# Substitutions in a minibinder against flagellar FliJ

Target, FliJ from Hyphomicrobiales: MAPPREKIFEKVALKQRLDVMRKSRSLAVLREELQKTESLCEQLDAILKDIMTRTGEQSVASLRADSWYRTNVLEQLKTLENRGQFLRTEINDANTELAKVRRKETRALEAARDQKRQRLEKAEQKRESELPLRNKRGVIR

Starting binder, 86 residues: SRLLRYLKAYRQFRKRFDERYKKMEKFYGKTKGPSSRTVRIYKLLAKLFKQQMESLVRLLRHAYAEEEEDDDDDDDDDEEELEELE

Structure prediction before any mutation:
Amino acid sequence: MAPPREKIFEKVALKQRLDVMRKSRSLAVLREELQKTESLCEQLDAILKDIMTRTGEQSVASLRADSWYRTNVLEQLKTLENRGQFLRTEINDANTELAKVRRKETRALEAARDQKRQRLEKAEQKRESELPLRNKRGVIR
Amino acid sequence: SRLLRYLKAYRQFRKRFDERYKKMEKFYGKTKGPSSRTVRIYKLLAKLFKQQMESLVRLLRHAYAEEEEDDDDDDDDDEEELEELE
Repeated sequence: MAPPREKIFEKVALKQRLDVMRKSRSLAVLREELQKTESLCEQLDAILKDIMTRTGEQSVASLRADSWYRTNVLEQLKTLENRGQFLRTEINDANTELAKVRRKETRALEAARDQKRQRLEKAEQKRESELPLRNKRGVIR
Repeated sequence: SRLLRYLKAYRQFRKRFDERYKKMEKFYGKTKGPSSRTVRIYKLLAKLFKQQMESLVRLLRHAYAEEEEDDDDDDDDDEEELEELE
């Protein structure tokens, strides 16, 4: 026996609901990684401020070492900023895809409801057409 | 696909990671009598490089797991029927 059409759309809606849960979990992972990237940026900023507040007498070798490490911290900050932008792009794309899946779930649920209503209306119309005609007109004697 | 984008990002970052890490180790090895500040900065940078690589591997693992879930989807005909109603 073939299933009613509303069951087909209910199956699609369930598939979309499971996909919503999966994509939400993926989005949480991306957001966690972005937070970690931002925290690393804060740590590197603190290192830069520490380097820039050097006090006391300094040798030429000490100044060269500080300059080299400053350059490397700045390069690492640039790398983390690029990684942050990559993650923000991926998060935006994931949010867009999640919205699409949620809309499809809603449409599938609406389609299932509409098909169930149509099936029940057809069943009631068929049942009424099978009733004795005299009962419908009140001409029974 | 998400996996292909993450693989591309991983390869590019891995290349830069290796180059920067080797330069950092070489420069530190040439620093005679490093101050406690220099040792602190070197250790923090080494830690940060390792954390970045671990984060990239984690993202790859996640993308790979997501790709396996998508490969099990055999119900595209049901979704096409929904789209025909629109």

The site ran along FliJ's helices. The binder's first two helices covered a stretch including target L40, I47, W68 and Y69, while its acidic tail lay against target R5, K11, K104 and R107. All structures and outcomes here are computed predictions, and none comes from an assay.

Each design altered the template, meaning the best binder so far.

## 1. T38W and E86Q

Versus the template, T38W with E86Q was predicted to bind worse. Binder T38 had packed against target Y69, and E86 had formed a salt bridge with target R107. The variant had no reliable pose, so crowding and lost charge both remained possible causes.

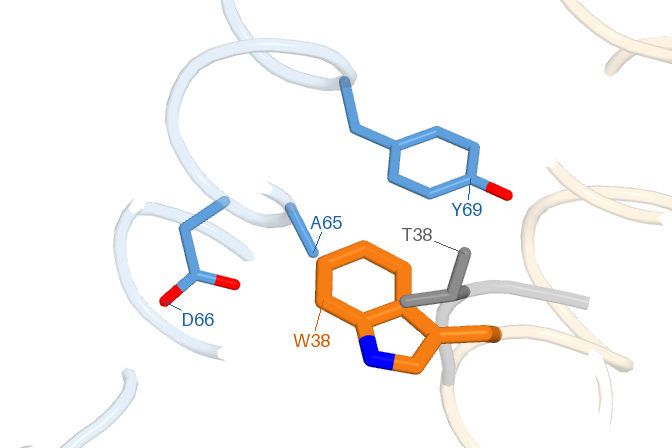
T38W near target A65, D66 and Y69, with the old side chain gray, the new orange and target residues blue. These views use one predicted model apiece and draw its polar contacts as dashes; a bond that most other predictions lack is treated as absent in the text.

## 2. R20Q and L59N

R20Q with L59N made predicted binding much weaker. Binder R20 had hydrogen-bonded to target T79, and L59 had rested against target E33. The model could not place the variant confidently, leaving the blame unassigned.

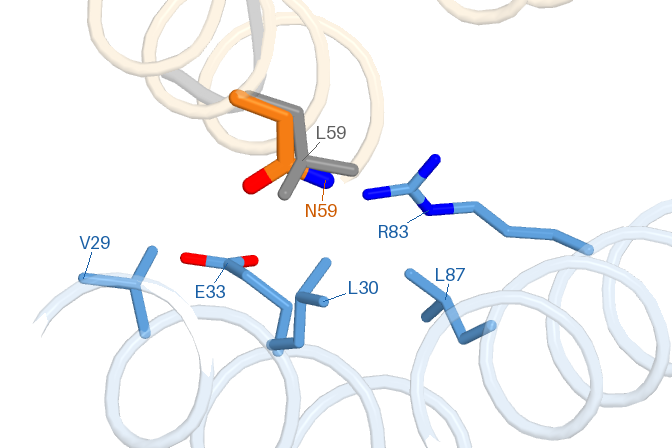
L59N near target L30, E33, R83 and L87.

## 3. R40Q and E69H

R40Q with E69H gave a predicted affinity loss and an uncertain pose. Binder R40 had no steady contact, whereas E69 had paired with target R22. Losing that salt bridge was a plausible but untested explanation.

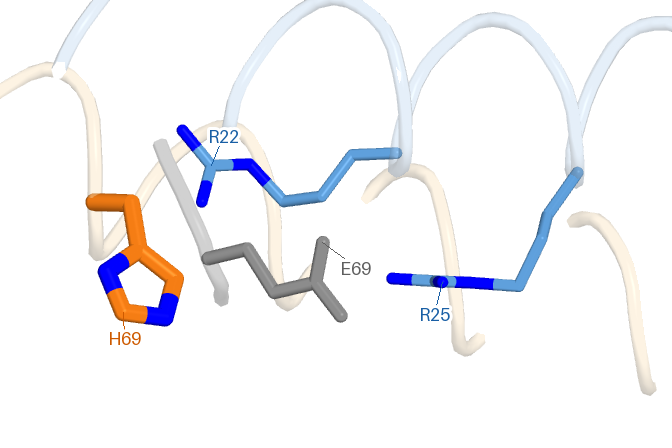
E69H near target R22 and R25.

## 4. H62A

In this model, H62A appeared to leave the binder worse at binding FliJ. The histidine had hydrogen-bonded to target S26 and packed against S26 and V29. No dependable pose emerged, but alanine lacks both that reach and the polar ring.

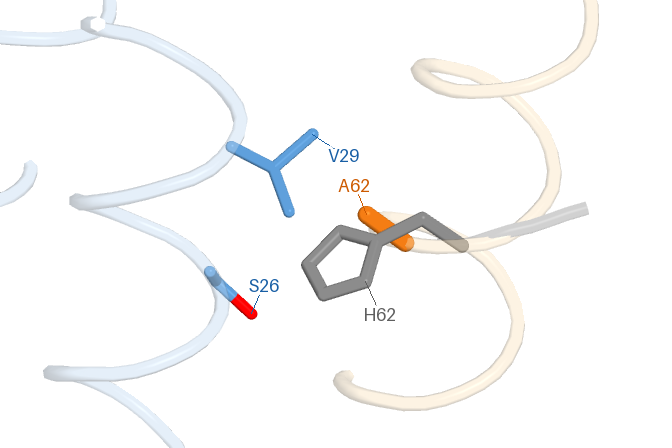
H62A near target S26 and V29.

## 5. Q52R

Incorporating Q52R was predicted to reduce affinity sharply. The glutamine had hydrogen-bonded to target Q76 and lain against L80. A longer, charged side chain probably fitted poorly there, though the variant's placement was unresolved.

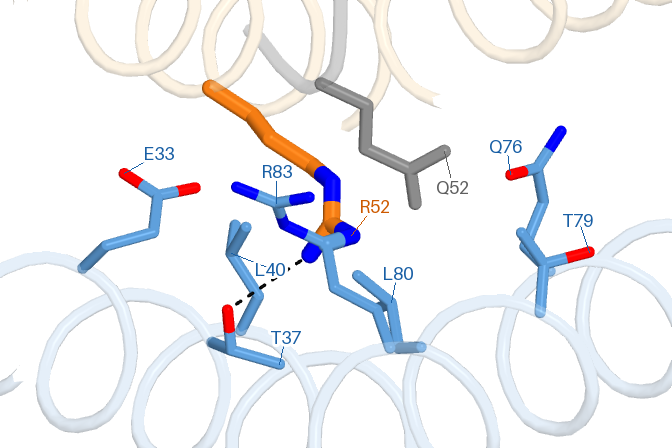
Q52R near target Q76, L80 and R83.

## 6. T38S

Bearing T38S, the binder was predicted to bind more strongly. Threonine had packed on target Y69, while serine only grazed A65 and Y69. Removing a methyl may have let the helices settle: binder R20 reached target E75 and Q51 reached target L40, although D70 lost its bridge to target R22. This became the template.

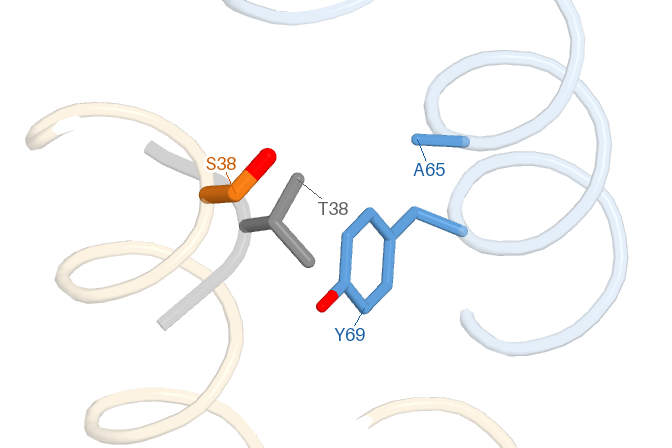
T38S near target A65 and Y69.

## 7. R37L and E79D

Against the new template, R37L with E79D was predicted to bind far worse, with no trustworthy pose. Binder R37 had bridged to target D66 and hydrogen-bonded to the backbone of D50 and I51. Binder E79 had engaged target K15, Q16 and K104. Leucine cannot make those polar bonds and aspartate has less reach, so either could have mattered.

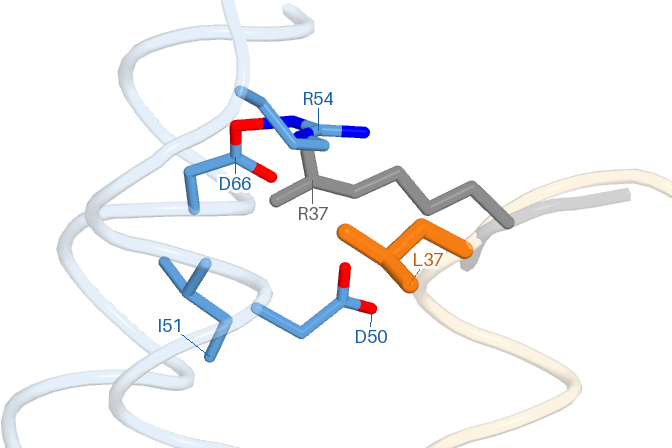
R37L near target D50, I51, R54 and D66.

## 8. R2F and R40I

R2F with R40I made modelled binding much weaker. Binder R2 had paired with target E90 and E97, and R40 by now paired with target D50. The pose was uncertain, but hydrophobic side chains presumably suited these acidic surroundings poorly.

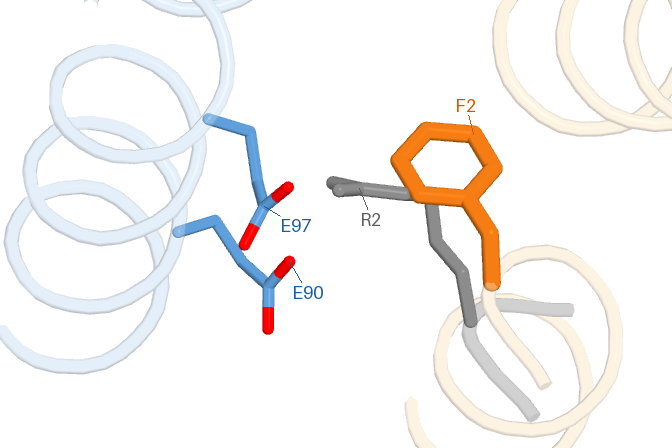
R2F near target E90 and E97.

## 9. R37Y and E86V

R37Y with E86V brought a predicted drop in affinity. Binder Y37 packed on target I51 and R54 without arginine's backbone bonds or D66 bridge. Binder V86 merely brushed target A111, giving up the R107 bridge. The packing apparently failed to repay the combined polar losses.

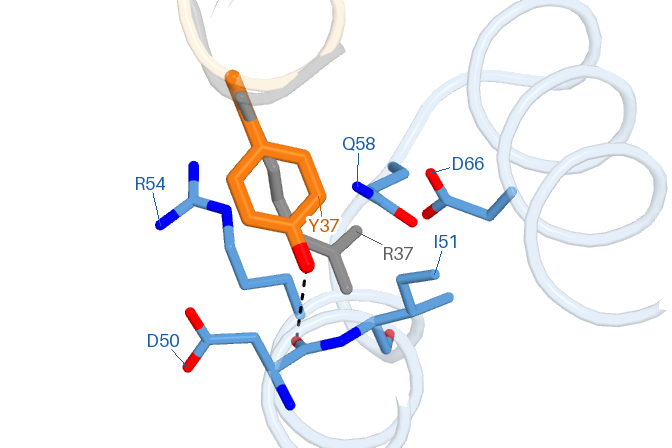
R37Y near target D50, I51, R54 and D66.

## 10. F27W

In the model, F27W left binding about the same. Phenylalanine had touched target A65, W68 and Y69, whereas tryptophan met A61 and R64, and binder M24 lost target W68. This looked like an even trade, and the template stayed.

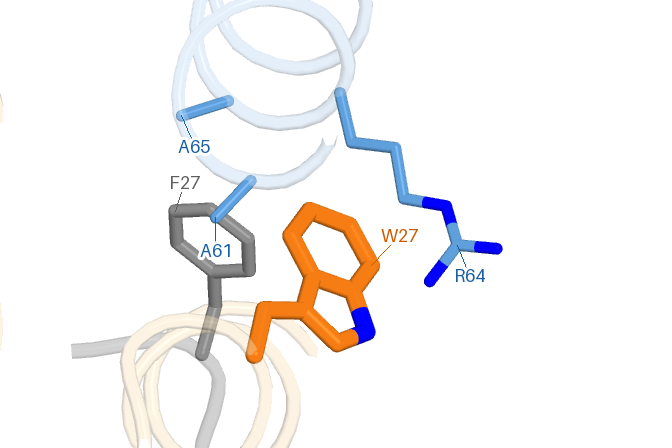
F27W near target A61, R64 and A65, with the old binder overlaid on the new pose.

## 11. L48F

Introducing L48F was predicted to cut affinity substantially. Leucine had packed against target L40, Q43 and L44, and phenylalanine lost L44. Binder L45 also lost target Y69, and Q51 lost target L40, suggesting that the ring disturbed neighboring packing.

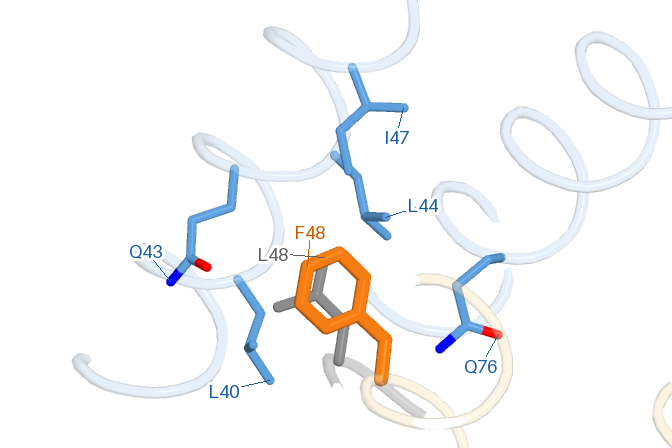
L48F near target L40, Q43 and L44.

## 12. Y6Q

With Y6Q, the binder was expected to hold FliJ more strongly. Tyrosine had packed on target F86 and hydrogen-bonded to E90, while glutamine scarcely reached R83. Binder R5 lost its bridge to target E90, but F13 gained target N72, E75 and Q76, so the benefit may have come from reseating the first helix. Y6Q joined the template.

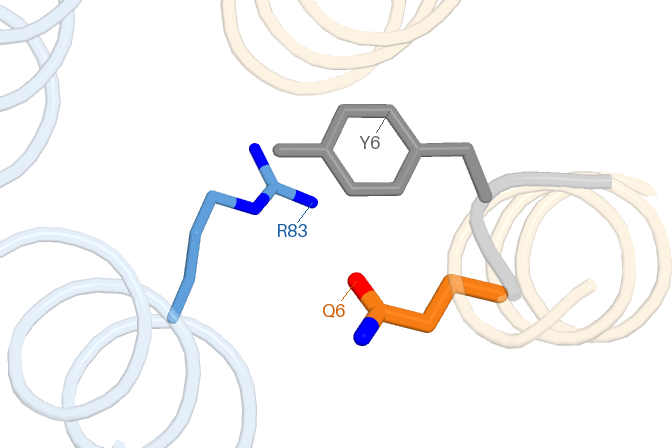
Y6Q near target R83, with the old binder overlaid on the new pose.

## 13. R20M and L82W

Relative to the template, R20M with L82W was predicted to bind worse. Binder M20 kept arginine's packing on target W68, but W82 made no steady contact where leucine had touched target F9 and A108. That suggested a poor fit for tryptophan, though it was not tested alone.

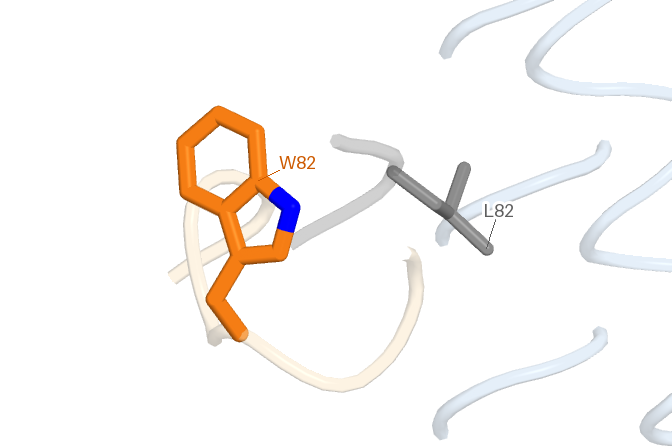
L82W, with the old binder overlaid on the new pose and no target residue close enough to draw.

## 14. S55K

S55K made computed binding far weaker and left the pose in doubt. Serine had hydrogen-bonded to target E33. Lysine might seem a natural partner for glutamate, but it may have been too long, or repelled by nearby target K36 and R83.

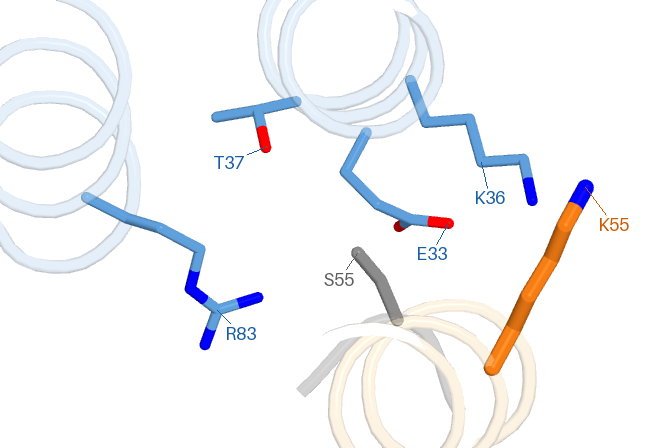
S55K near target E33, K36 and R83, with the variant overlaid on the earlier pose.

## 15. Y10F and L48I

Y10F with L48I yielded a predicted affinity gain. Binder Y10 had no steady contact, whereas F10 packed on target Q76. I48 kept target Q43 and L44 but released L40, which binder Q51 picked up, and binder L44 gained target I47. Closer packing plausibly helped, though neither substitution was isolated. Both entered the template.

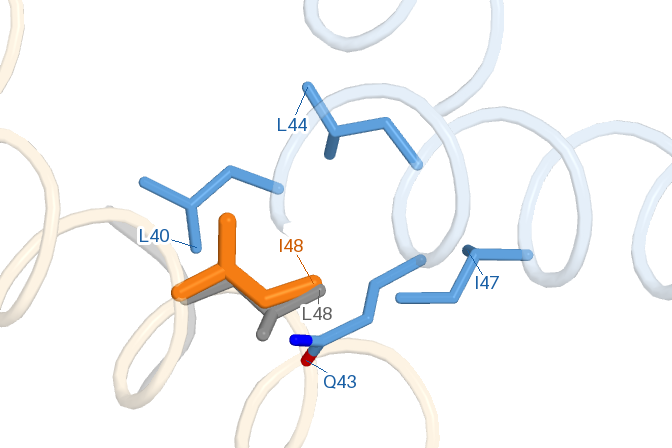
L48I near target L40, Q43, L44 and I47.

## 16. R20F and L59F

In this model, R20F with L59F appeared to leave the binder much worse at binding. Binder R20 had lain against target W68, and L59 against target E33 and L87. Either ring might have been hard to accommodate, but no convincing pose showed which.

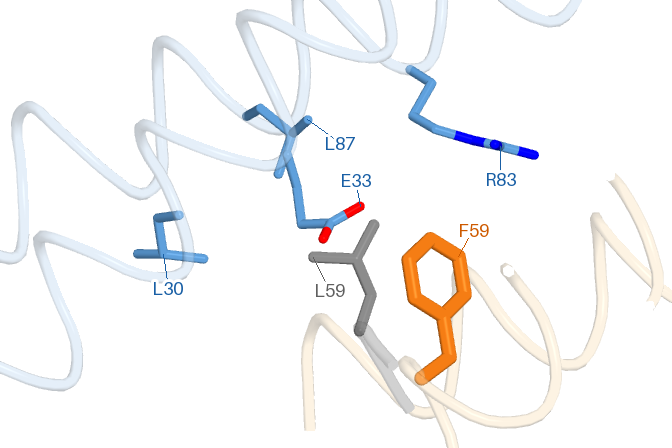
L59F near target E33, R83 and L87, with the variant overlaid on the earlier pose.

## 17. Y42F

Incorporating Y42F was predicted to lower affinity greatly. Phenylalanine kept tyrosine's packing on target Y69 and added W68, while distant binder H62 lost a hydrogen bond to the backbone of target S26. The contacts did not explain so large a penalty for removing a hydroxyl.

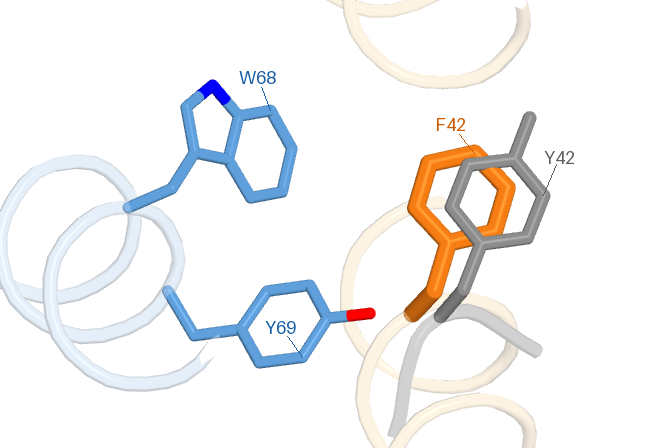
Y42F near target W68 and Y69.

## 18. D71T

Bearing D71T, the binder had roughly unchanged predicted strength. Neither side chain made steady contact with FliJ, which probably explained the indifference. The template was retained.

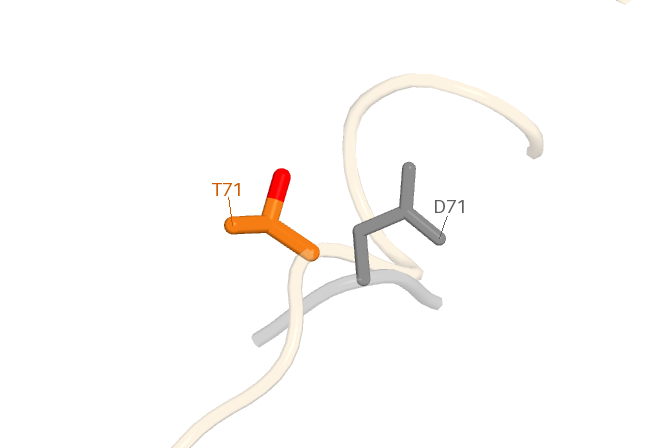
D71T, with no target residue close enough to draw.

## 19. L82M

Versus the template, L82M was predicted to bind about equally well. Leucine had packed on target F9, R107 and A108, while methionine only skimmed V12 and Q16. Binder D75 replaced E79 as the salt-bridge partner of target K15, so the tail may have compensated. L82M was not kept.

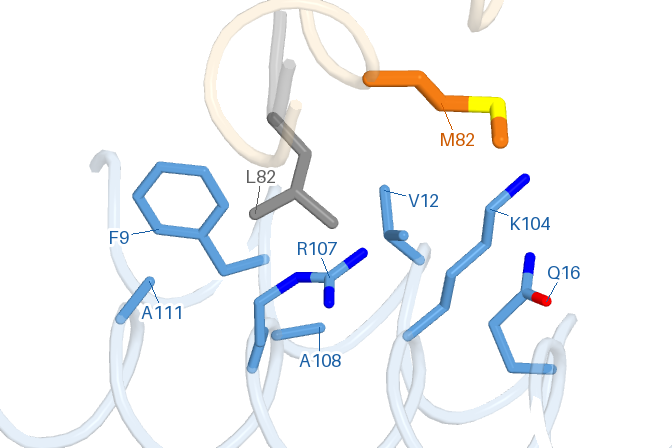
L82M near target F9, V12, Q16, R107 and A108.

## What the predictions favor

The best binder was design 15, carrying Y6Q, Y10F, T38S and L48I. It had a confidently modelled interface and was predicted to bind far better than the start.

Final sequence: SRLLRQLKAFRQFRKRFDERYKKMEKFYGKTKGPSSRSVRIYKLLAKIFKQQMESLVRLLRHAYAEEEEDDDDDDDDDEEELEELE

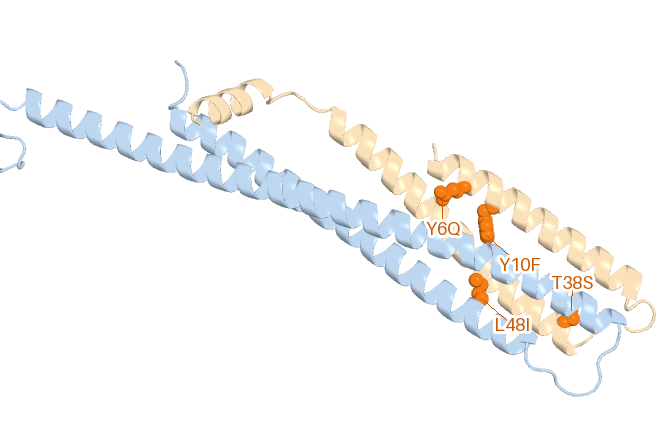
The final complex, with FliJ pale blue, the binder pale orange and changed side chains as orange spheres.

The predictions favored a snug core: small S38 and aromatic Y42 against target Y69, aliphatic I48 against target Q43 and L44, and F10 and F13 against target Q76. Glutamine was preferred to tyrosine at binder position 6, despite making less contact.

They also favored keeping specific polar partners: binder Q52 for target Q76, S55 for target E33, and H62 for target S26. Paired substitutions gave less direct support for binder R37 and R40 facing target D66 and D50, L59 against target L87, and acidic E69, E79 and E86 facing FliJ's basic residues.

Binder positions 27, 71 and 82 tolerated some change. The clearest things to avoid were phenylalanine at 48, long positive side chains at 52 or 55, trimming H62, and removing the hydroxyl from Y42.